A binder for this site has to cover exposed hydrophobic side chains, including a leucine and a tryptophan, while accommodating the acidic residues and polar backbone around them. Burying nonpolar surface is generally favorable, but any polar group stripped of water needs a new partner. The target is a sequence from erythronolide synthase, modules 5 and 6, of the Mycobacterium ulcerans group, and the binder is a helical miniprotein of 87 residues. Every structure and outcome described here is a computational prediction, and none comes from an assay.

Target sequence: MMGAGLSNIDSGELDERQLADWLIGKVGLYLNMSPGSVDVDLPLPECGIDSAMSLSLCADLQREHGIEADATIVWDYPTIRAMAAHLMSGEF

Starting binder: PLETARELLRILERPDLTREEFRETTKKHLAILFEMRKEAMPGRAAEIEAVKDARIEQTGEEIAQNRNAETVEAARNNVRLLIRKLQ

Structure prediction before any mutation:
């Protein structure tokens, strides 16, 4: 159960899967791909995410979820699955 | 580091920011972040140091090639976050 939430408390609970889905949507938007084409286990640089997109992702995480991740997160947790798991830990 | 981060933001906020200035401020920002990562993750410090220079150079080149209003604003927000963490 999410006790501290990344934003407002809601009845659906923001969890690792919901954050992964959000990341899928963002990566699809950045790469002009359908969300169904985004591989959550493929490293983001191999998907085509460059450093400018990585900066935008960090800004979007802060703006949309209050997550204060810095630009190095793509290197430490380079897949959507790993990144979502890390960000839900609250250790960043 | 705080004084450095404040100077980086000042440069990023200039209306006449050049591509080279964007590259260099980004590289300096990342250098700060890599040092903070080594301090936060001492068990991974050698791994972090081993890739640091290559990642800084690659990011600087990529961001210089992608300078636009959106990427500059994202960079400003990321440096503002750094300043908040250092205060």
């Amino acid at each position: 159960m999410m006790g501290a939430g990344l934003s407002n408390i809601d009845s659906g609970e923001l969890d690792e899967r919901q954050l992964a889905d959000w990341l899928i949507g963002k990566v699809g938007l950045y790469l002009n791909m359908s969300p169904g084409s985004v591989d959550v286990d493929l490293p983001l640089p191999e998907c085509g995410i460059d450093s400018a997109m990585s900066l935008s992702l960090c800004a979007d995480l802060q703006r949309e979820h209050g997550i204060e991740a810095d630009a190095t997160i793509v290197w430490d947790y380079p897949t959507i699955r790993a990144m979502a798991a890390h960000l839900m830990s609250g250790e960043f | 580091p705080l004084e450095t981060a404040r100077e980086l933001l000042r440069i990023l906020e200039r209306p006449d920011l050049t591509r080279e200035e964007f590259r260099e401020t980004t590289k300096k920002h990342l250098a700060i972040l890599f040092e903070m990562r080594k301090e936060a993750m001492p068990g991974r410090a050698a791994e972090i140091e081993a890739v640091k220079d290559a990642r800084i150079e690659q990011t600087g080149e990529e961001i210089a090639q992608n300078r636009n209003a959106e990427t500059v604003e994202a960079a400003r927000n990321n440096v503002r976050l750094l300043i908040r963490k250092l205060q």

Target residues are always labelled as such, and all others belong to the binder. In the starting model, binder helix 2 lies against target T72 and W75, helix 3 covers target S51 and A52, and helix 4 runs past target L55 toward target E68. Each variant is made from the current lead and compared with it, beginning with this starting design.

The first variant, E62Q, is predicted to bind more weakly. On helix 3, E62 rests against target S51 and hydrogen-bonds to its side chain and backbone. Glutamine has nearly the same shape, yet the variant has no reliably modelled pose. A charged carboxylate may accept these hydrogen bonds better than a neutral amide does.

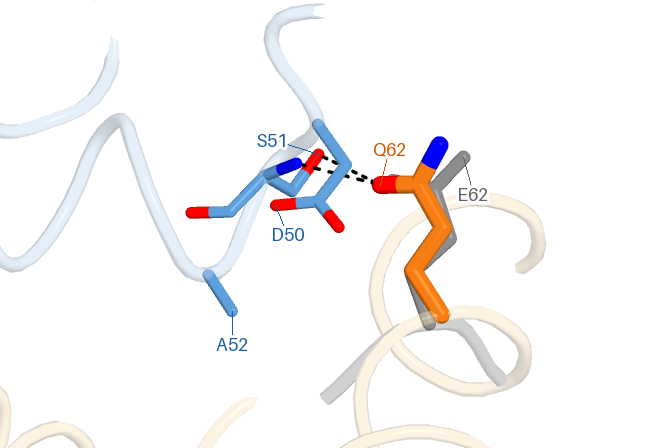
E62Q beside target D50, S51 and A52, with the old side chain in gray, the new one in orange and target residues in blue. Each close-up shows one of several predicted models, with close polar atoms joined by dashes; the description keeps to bonds found in a majority of the models.

With R84I, the modelled interface deteriorates sharply. R84 on helix 4 forms a salt bridge with target E68, which isoleucine cannot do. The new pose is uncertain, but leaving that acid without its partner is a plausible cause.

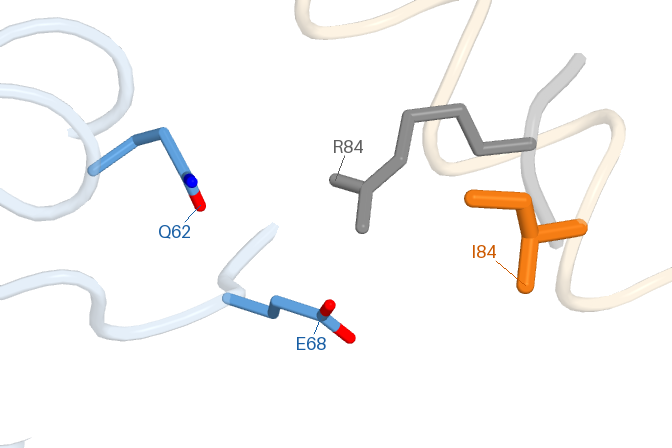
R84I with target Q62 and E68.

L33N is expected to be a much weaker binder. L33 on helix 2 lies against D70 and T72 in a target loop, and no dependable pose emerges with asparagine. Even polar residues have carbon surfaces, which leucine probably covers better than a small amide.

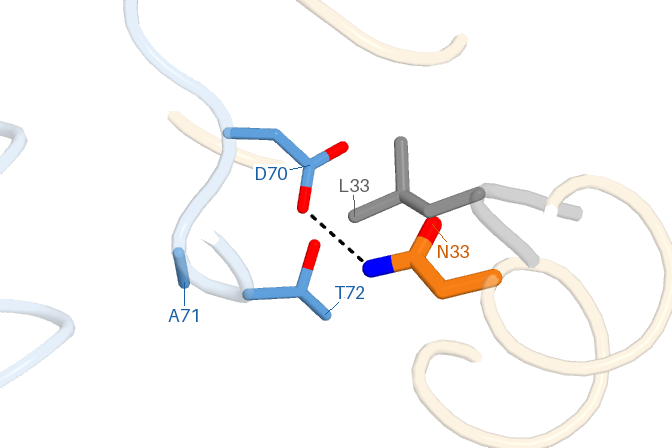
L33N near target D70, A71 and T72.

The pair A74K/K85R is predicted to bind far more weakly. In the current lead, A74 touches target L55 and K85 hydrogen-bonds to the backbone of target E68. A long, charged lysine may fit poorly against leucine, but the variant cannot be placed with confidence, and neither mutation can be blamed alone.

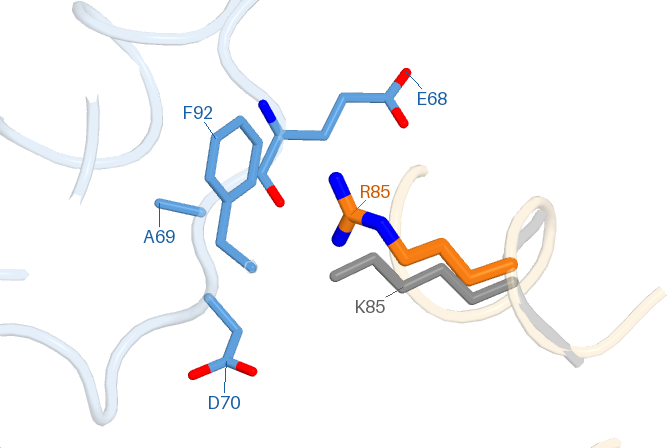
K85R, with the variant laid onto the earlier design's pose, near target E68, A69, D70 and F92.

R44I makes the modelled interface much worse. R44 reaches from a binder loop to pair with the negative charge of target D76. Isoleucine gives up that attraction, which may be why no convincing pose remains.

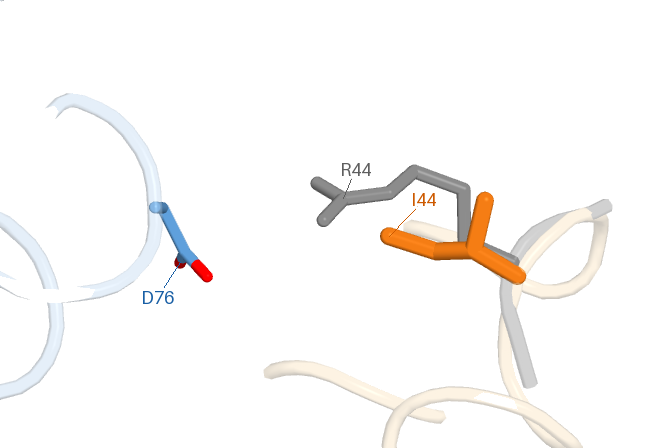
R44I beside target D76.

N78Q is predicted to bind more tightly. N78 on helix 4 only grazes target L55, C58 and A59, whereas glutamine hydrogen-bonds to the backbone of target A69 and A71 and rests on target D70. The extra methylene apparently brings the amide within reach of the loop. Meanwhile, K85 trades its hydrogen bond to target E68 for a salt bridge with target D70, and T71 loses contact with target A52. This variant becomes the current lead.

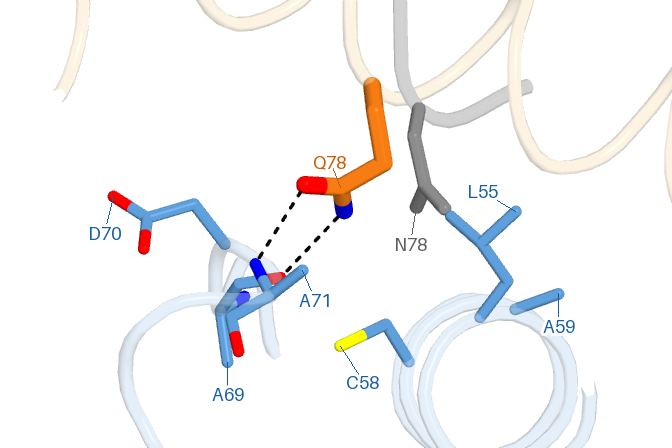
N78Q among target L55, C58, A59, A69, D70 and A71.

Adding L30K/A74L gives what is expected to be a much weaker binder. L30 contacts target W75 and A74 contacts target L55, while the variant's placement is unresolved. Lysine puts charge into a nonpolar contact, and leucine adds bulk where room may be scarce. Either or both could be responsible.

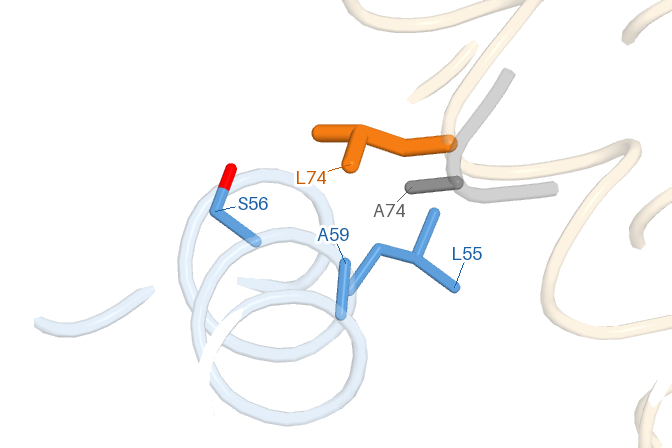
A74L with target L55, S56 and A59.

L30I leaves predicted binding essentially unchanged. Isoleucine meets target W75 just as leucine does, suggesting that this contact tolerates either hydrophobic shape. The current lead keeps L30.

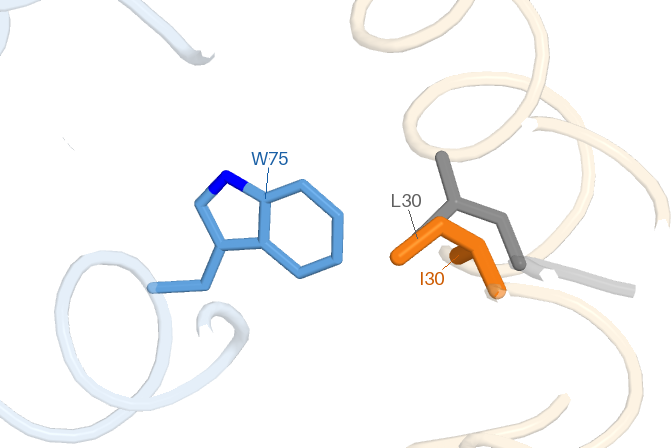
L30I beside target W75.

With T59M, the modelled interface is about as good as before. T59 touches and hydrogen-bonds to target S51. Methionine loses that bond but keeps the contact and extends to target A71 and W75. Elsewhere, L30 and F34 leave target W75, F34 picks up target T72, and K85 loses its salt bridge to target D70. Gains and losses seem to cancel, a reminder to look beyond the mutated residue, and the mutation is not kept.

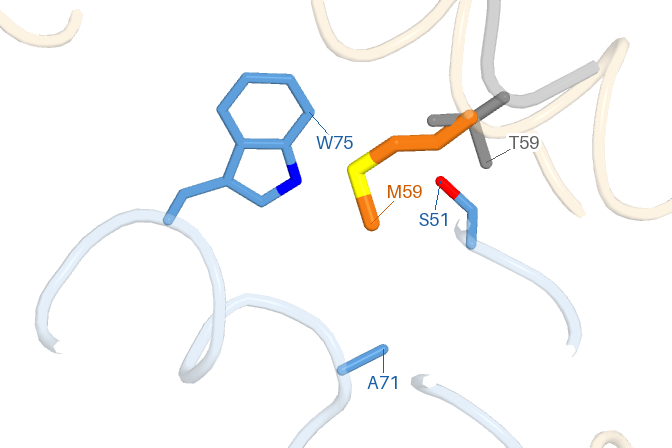
T59M with target S51, A71 and W75.

E62S/A74M is predicted to bind much more weakly. In the current lead, E62 lies against target D50 as well as bonding to target S51, and A74 still meets target L55. Serine may be too short to preserve the bonds, and methionine too large for alanine's place. Without a trustworthy pose or separate mutations, these remain inferences.

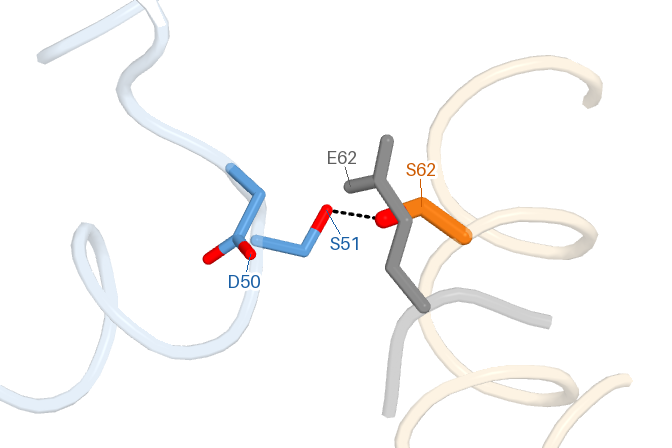
E62S near target D50 and S51.

The modelled interface also deteriorates greatly with E62N/N66L. Asparagine shortens and neutralizes the partner of target S51, while leucine replaces the N66 amide resting on target A52. The new contacts cannot be assigned reliably. The result agrees with E62Q in suggesting a preference for glutamate, although N66L may contribute.

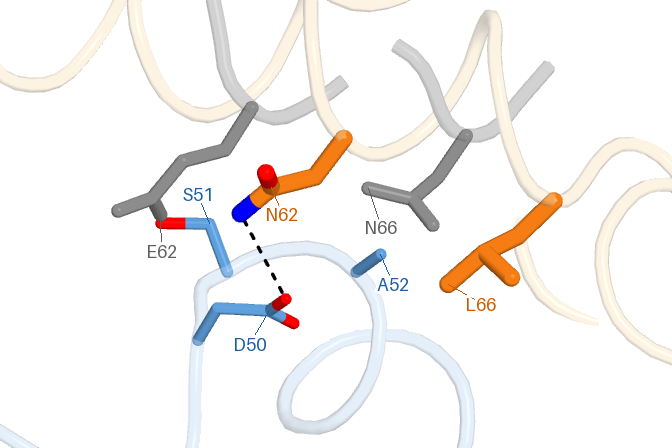
E62N/N66L with target D50, S51 and A52.

T71L is expected to be a much stronger binder. T71 on helix 4 scarcely reaches target A52 and L55, but leucine settles against both. Replacing a small polar side chain with a larger hydrophobic one probably buries this nonpolar patch more completely. Although I63 loses its contact with target S51, the variant becomes the current lead, now carrying T71L/N78Q.

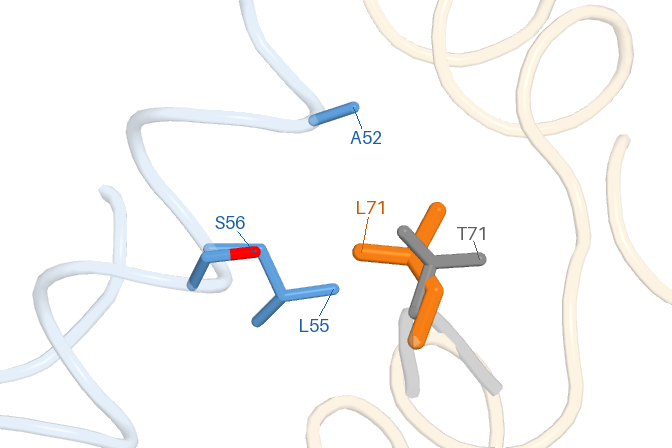
T71L beside target A52, L55 and S56.

Predicted binding weakens with I63V. I63 on helix 3 covers target A52 and L55, whereas valine, one carbon smaller, only brushes them. Hydrophobic character seems insufficient here unless the side chain also spans the gap.

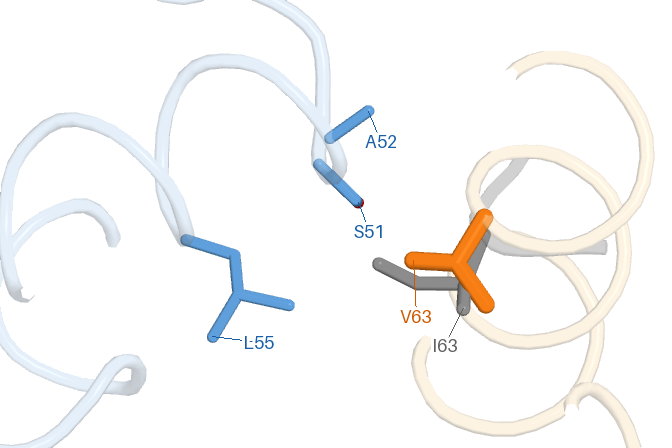
I63V with target S51, A52 and L55.

G60A makes no appreciable difference to predicted binding. Neither glycine nor alanine maintains contact with the target. I63 exchanges target A52 for target S51, and Q78 adds packing against target A71. Alanine generally favors helices more than glycine does, but no benefit shows here, and the current lead stands.

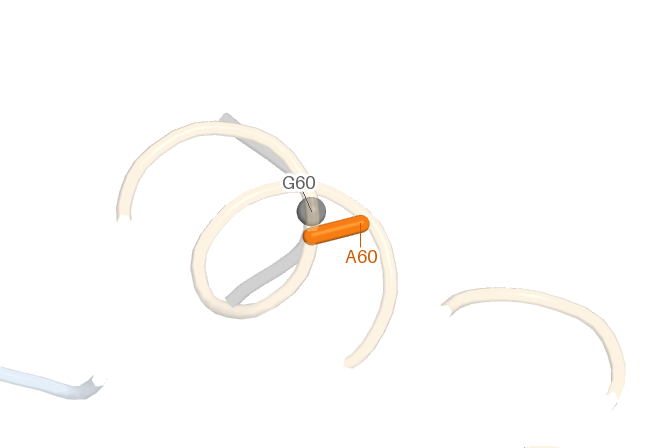
G60A, with no target residue close enough to be drawn.

The reversion Q78N is predicted to bind far more weakly. Q78 lies against target L55 and D70 while bonding to the backbone of target A69 and A71, but asparagine makes only glancing contact with target L55, C58 and A59. A74 also loses target L55 and K85 its salt bridge to target D70, although L33 gains contact with that aspartate. Since both side chains end in an amide, reach is the likely difference.

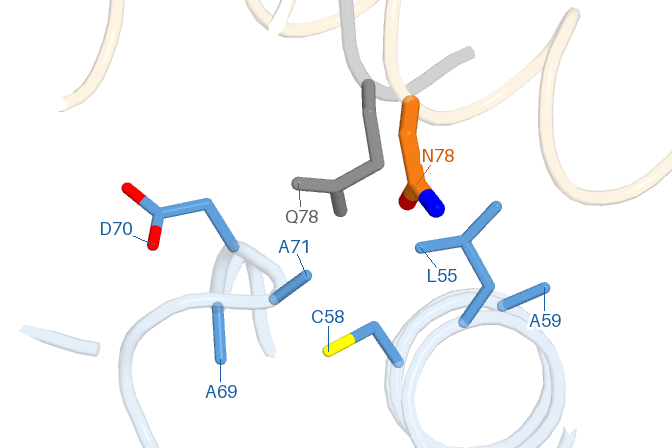
Q78N among target L55, C58, A59, A69, D70 and A71.

With R37I, the modelled interface deteriorates severely. R37 on helix 2 leans on target T72 and forms a salt bridge with target D76. Isoleucine preserves the packing but loses the charge pair, and a new contact between Q78 and target A71 does not compensate. This points to the salt bridge as arginine's main contribution.

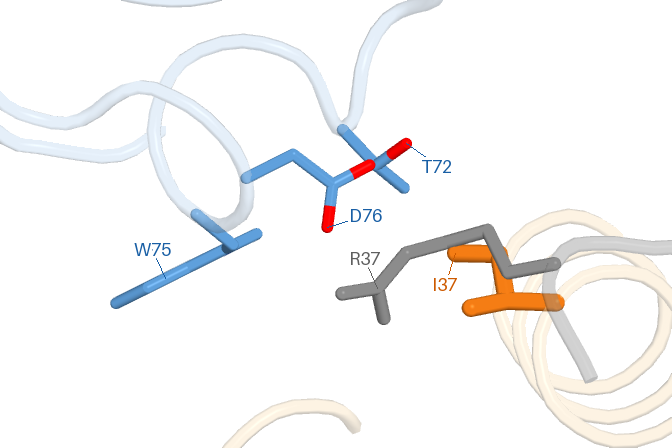
R37I near target T72, W75 and D76.

L71M is expected to be a weaker binder. Both side chains contact target A52 and L55, while I63 shifts from target A52 to target S51. These contacts do not clearly explain the loss. Perhaps branched leucine fits more snugly, or flexible methionine costs more to hold still.

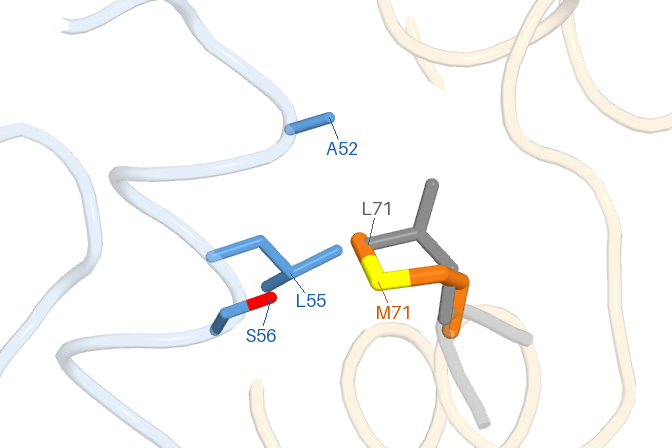
L71M with target A52, L55 and S56.

For N66W/Q78I, predicted binding falls steeply. Tryptophan adds considerable bulk where N66 meets target A52, and the isoleucine side chain cannot reproduce the hydrogen bonds from Q78 to target A69 and A71. Their loss would fit the Q78N result, but the pose is uncertain and the two effects cannot be separated.

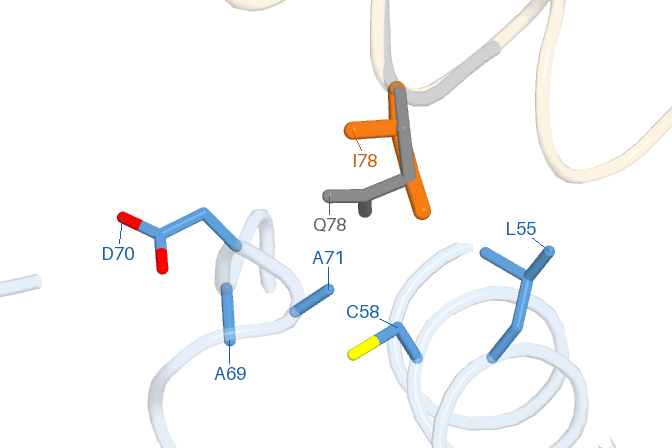
Q78I, with the variant laid onto the earlier design's pose, near target L55, C58, A69, D70 and A71.

With T59A/G60A, the modelled interface improves. Position 59 gives up its packing and hydrogen bond with target S51 and instead touches target W75, while position 60 still has no steady target contact. E62 gains packing against target D50, and I63 against target S51. Because G60A alone is neutral, the benefit probably comes from T59A or from the combination, perhaps because a smaller side chain lets helix 3 seat better. Both mutations are kept.

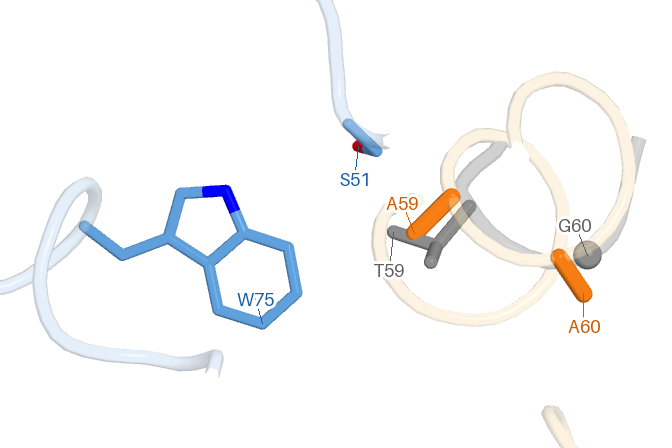
T59A/G60A with target S51 and W75.

The best design overall is therefore T59A/G60A/T71L/N78Q, which has a confidently modelled interface and is predicted to bind far more tightly than the starting binder.

Final binder: PLETARELLRILERPDLTREEFRETTKKHLAILFEMRKEAMPGRAAEIEAVKDARIEQAAEEIAQNRNAELVEAARNQVRLLIRKLQ

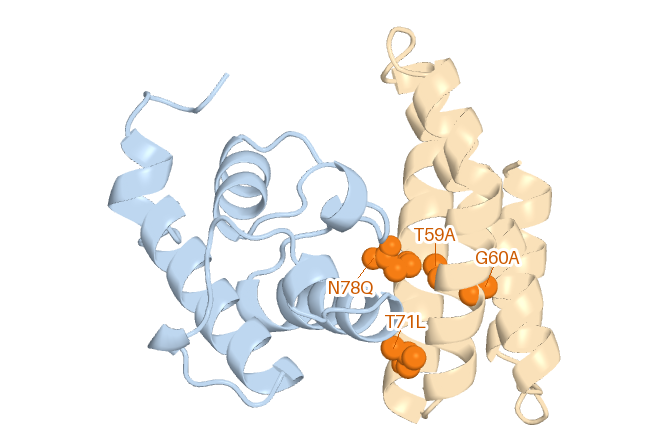
The final complex, with the target in pale blue, the binder in pale orange and side chains that differ from the start as orange spheres.

The predictions favor a binder that closely covers target A52 and L55, using leucine at 71 and isoleucine at 63. Threonine or methionine at 71 and valine at 63 do less well. Target W75 is covered by F34, R55 and a small alanine at 59, the last tested only alongside A60. For hydrogen bonding, the models favor side chains with sufficient reach and matching chemistry: glutamine at 78 for the backbone of target A69 and A71, and glutamate at 62 for target S51.

Around these contacts, the predictions favor positive charges facing the target's acids, with R37 at target D76, R84 at target E68 and K85 at target D70. They argue against replacing R37, R44 or R84 with a hydrophobic residue such as isoleucine, even though R44 is not among the final contacts, and against a small polar residue in place of L33 beside target T72. Position 74 is most safely left as alanine, with the caveat that every larger residue tried there comes with a second mutation.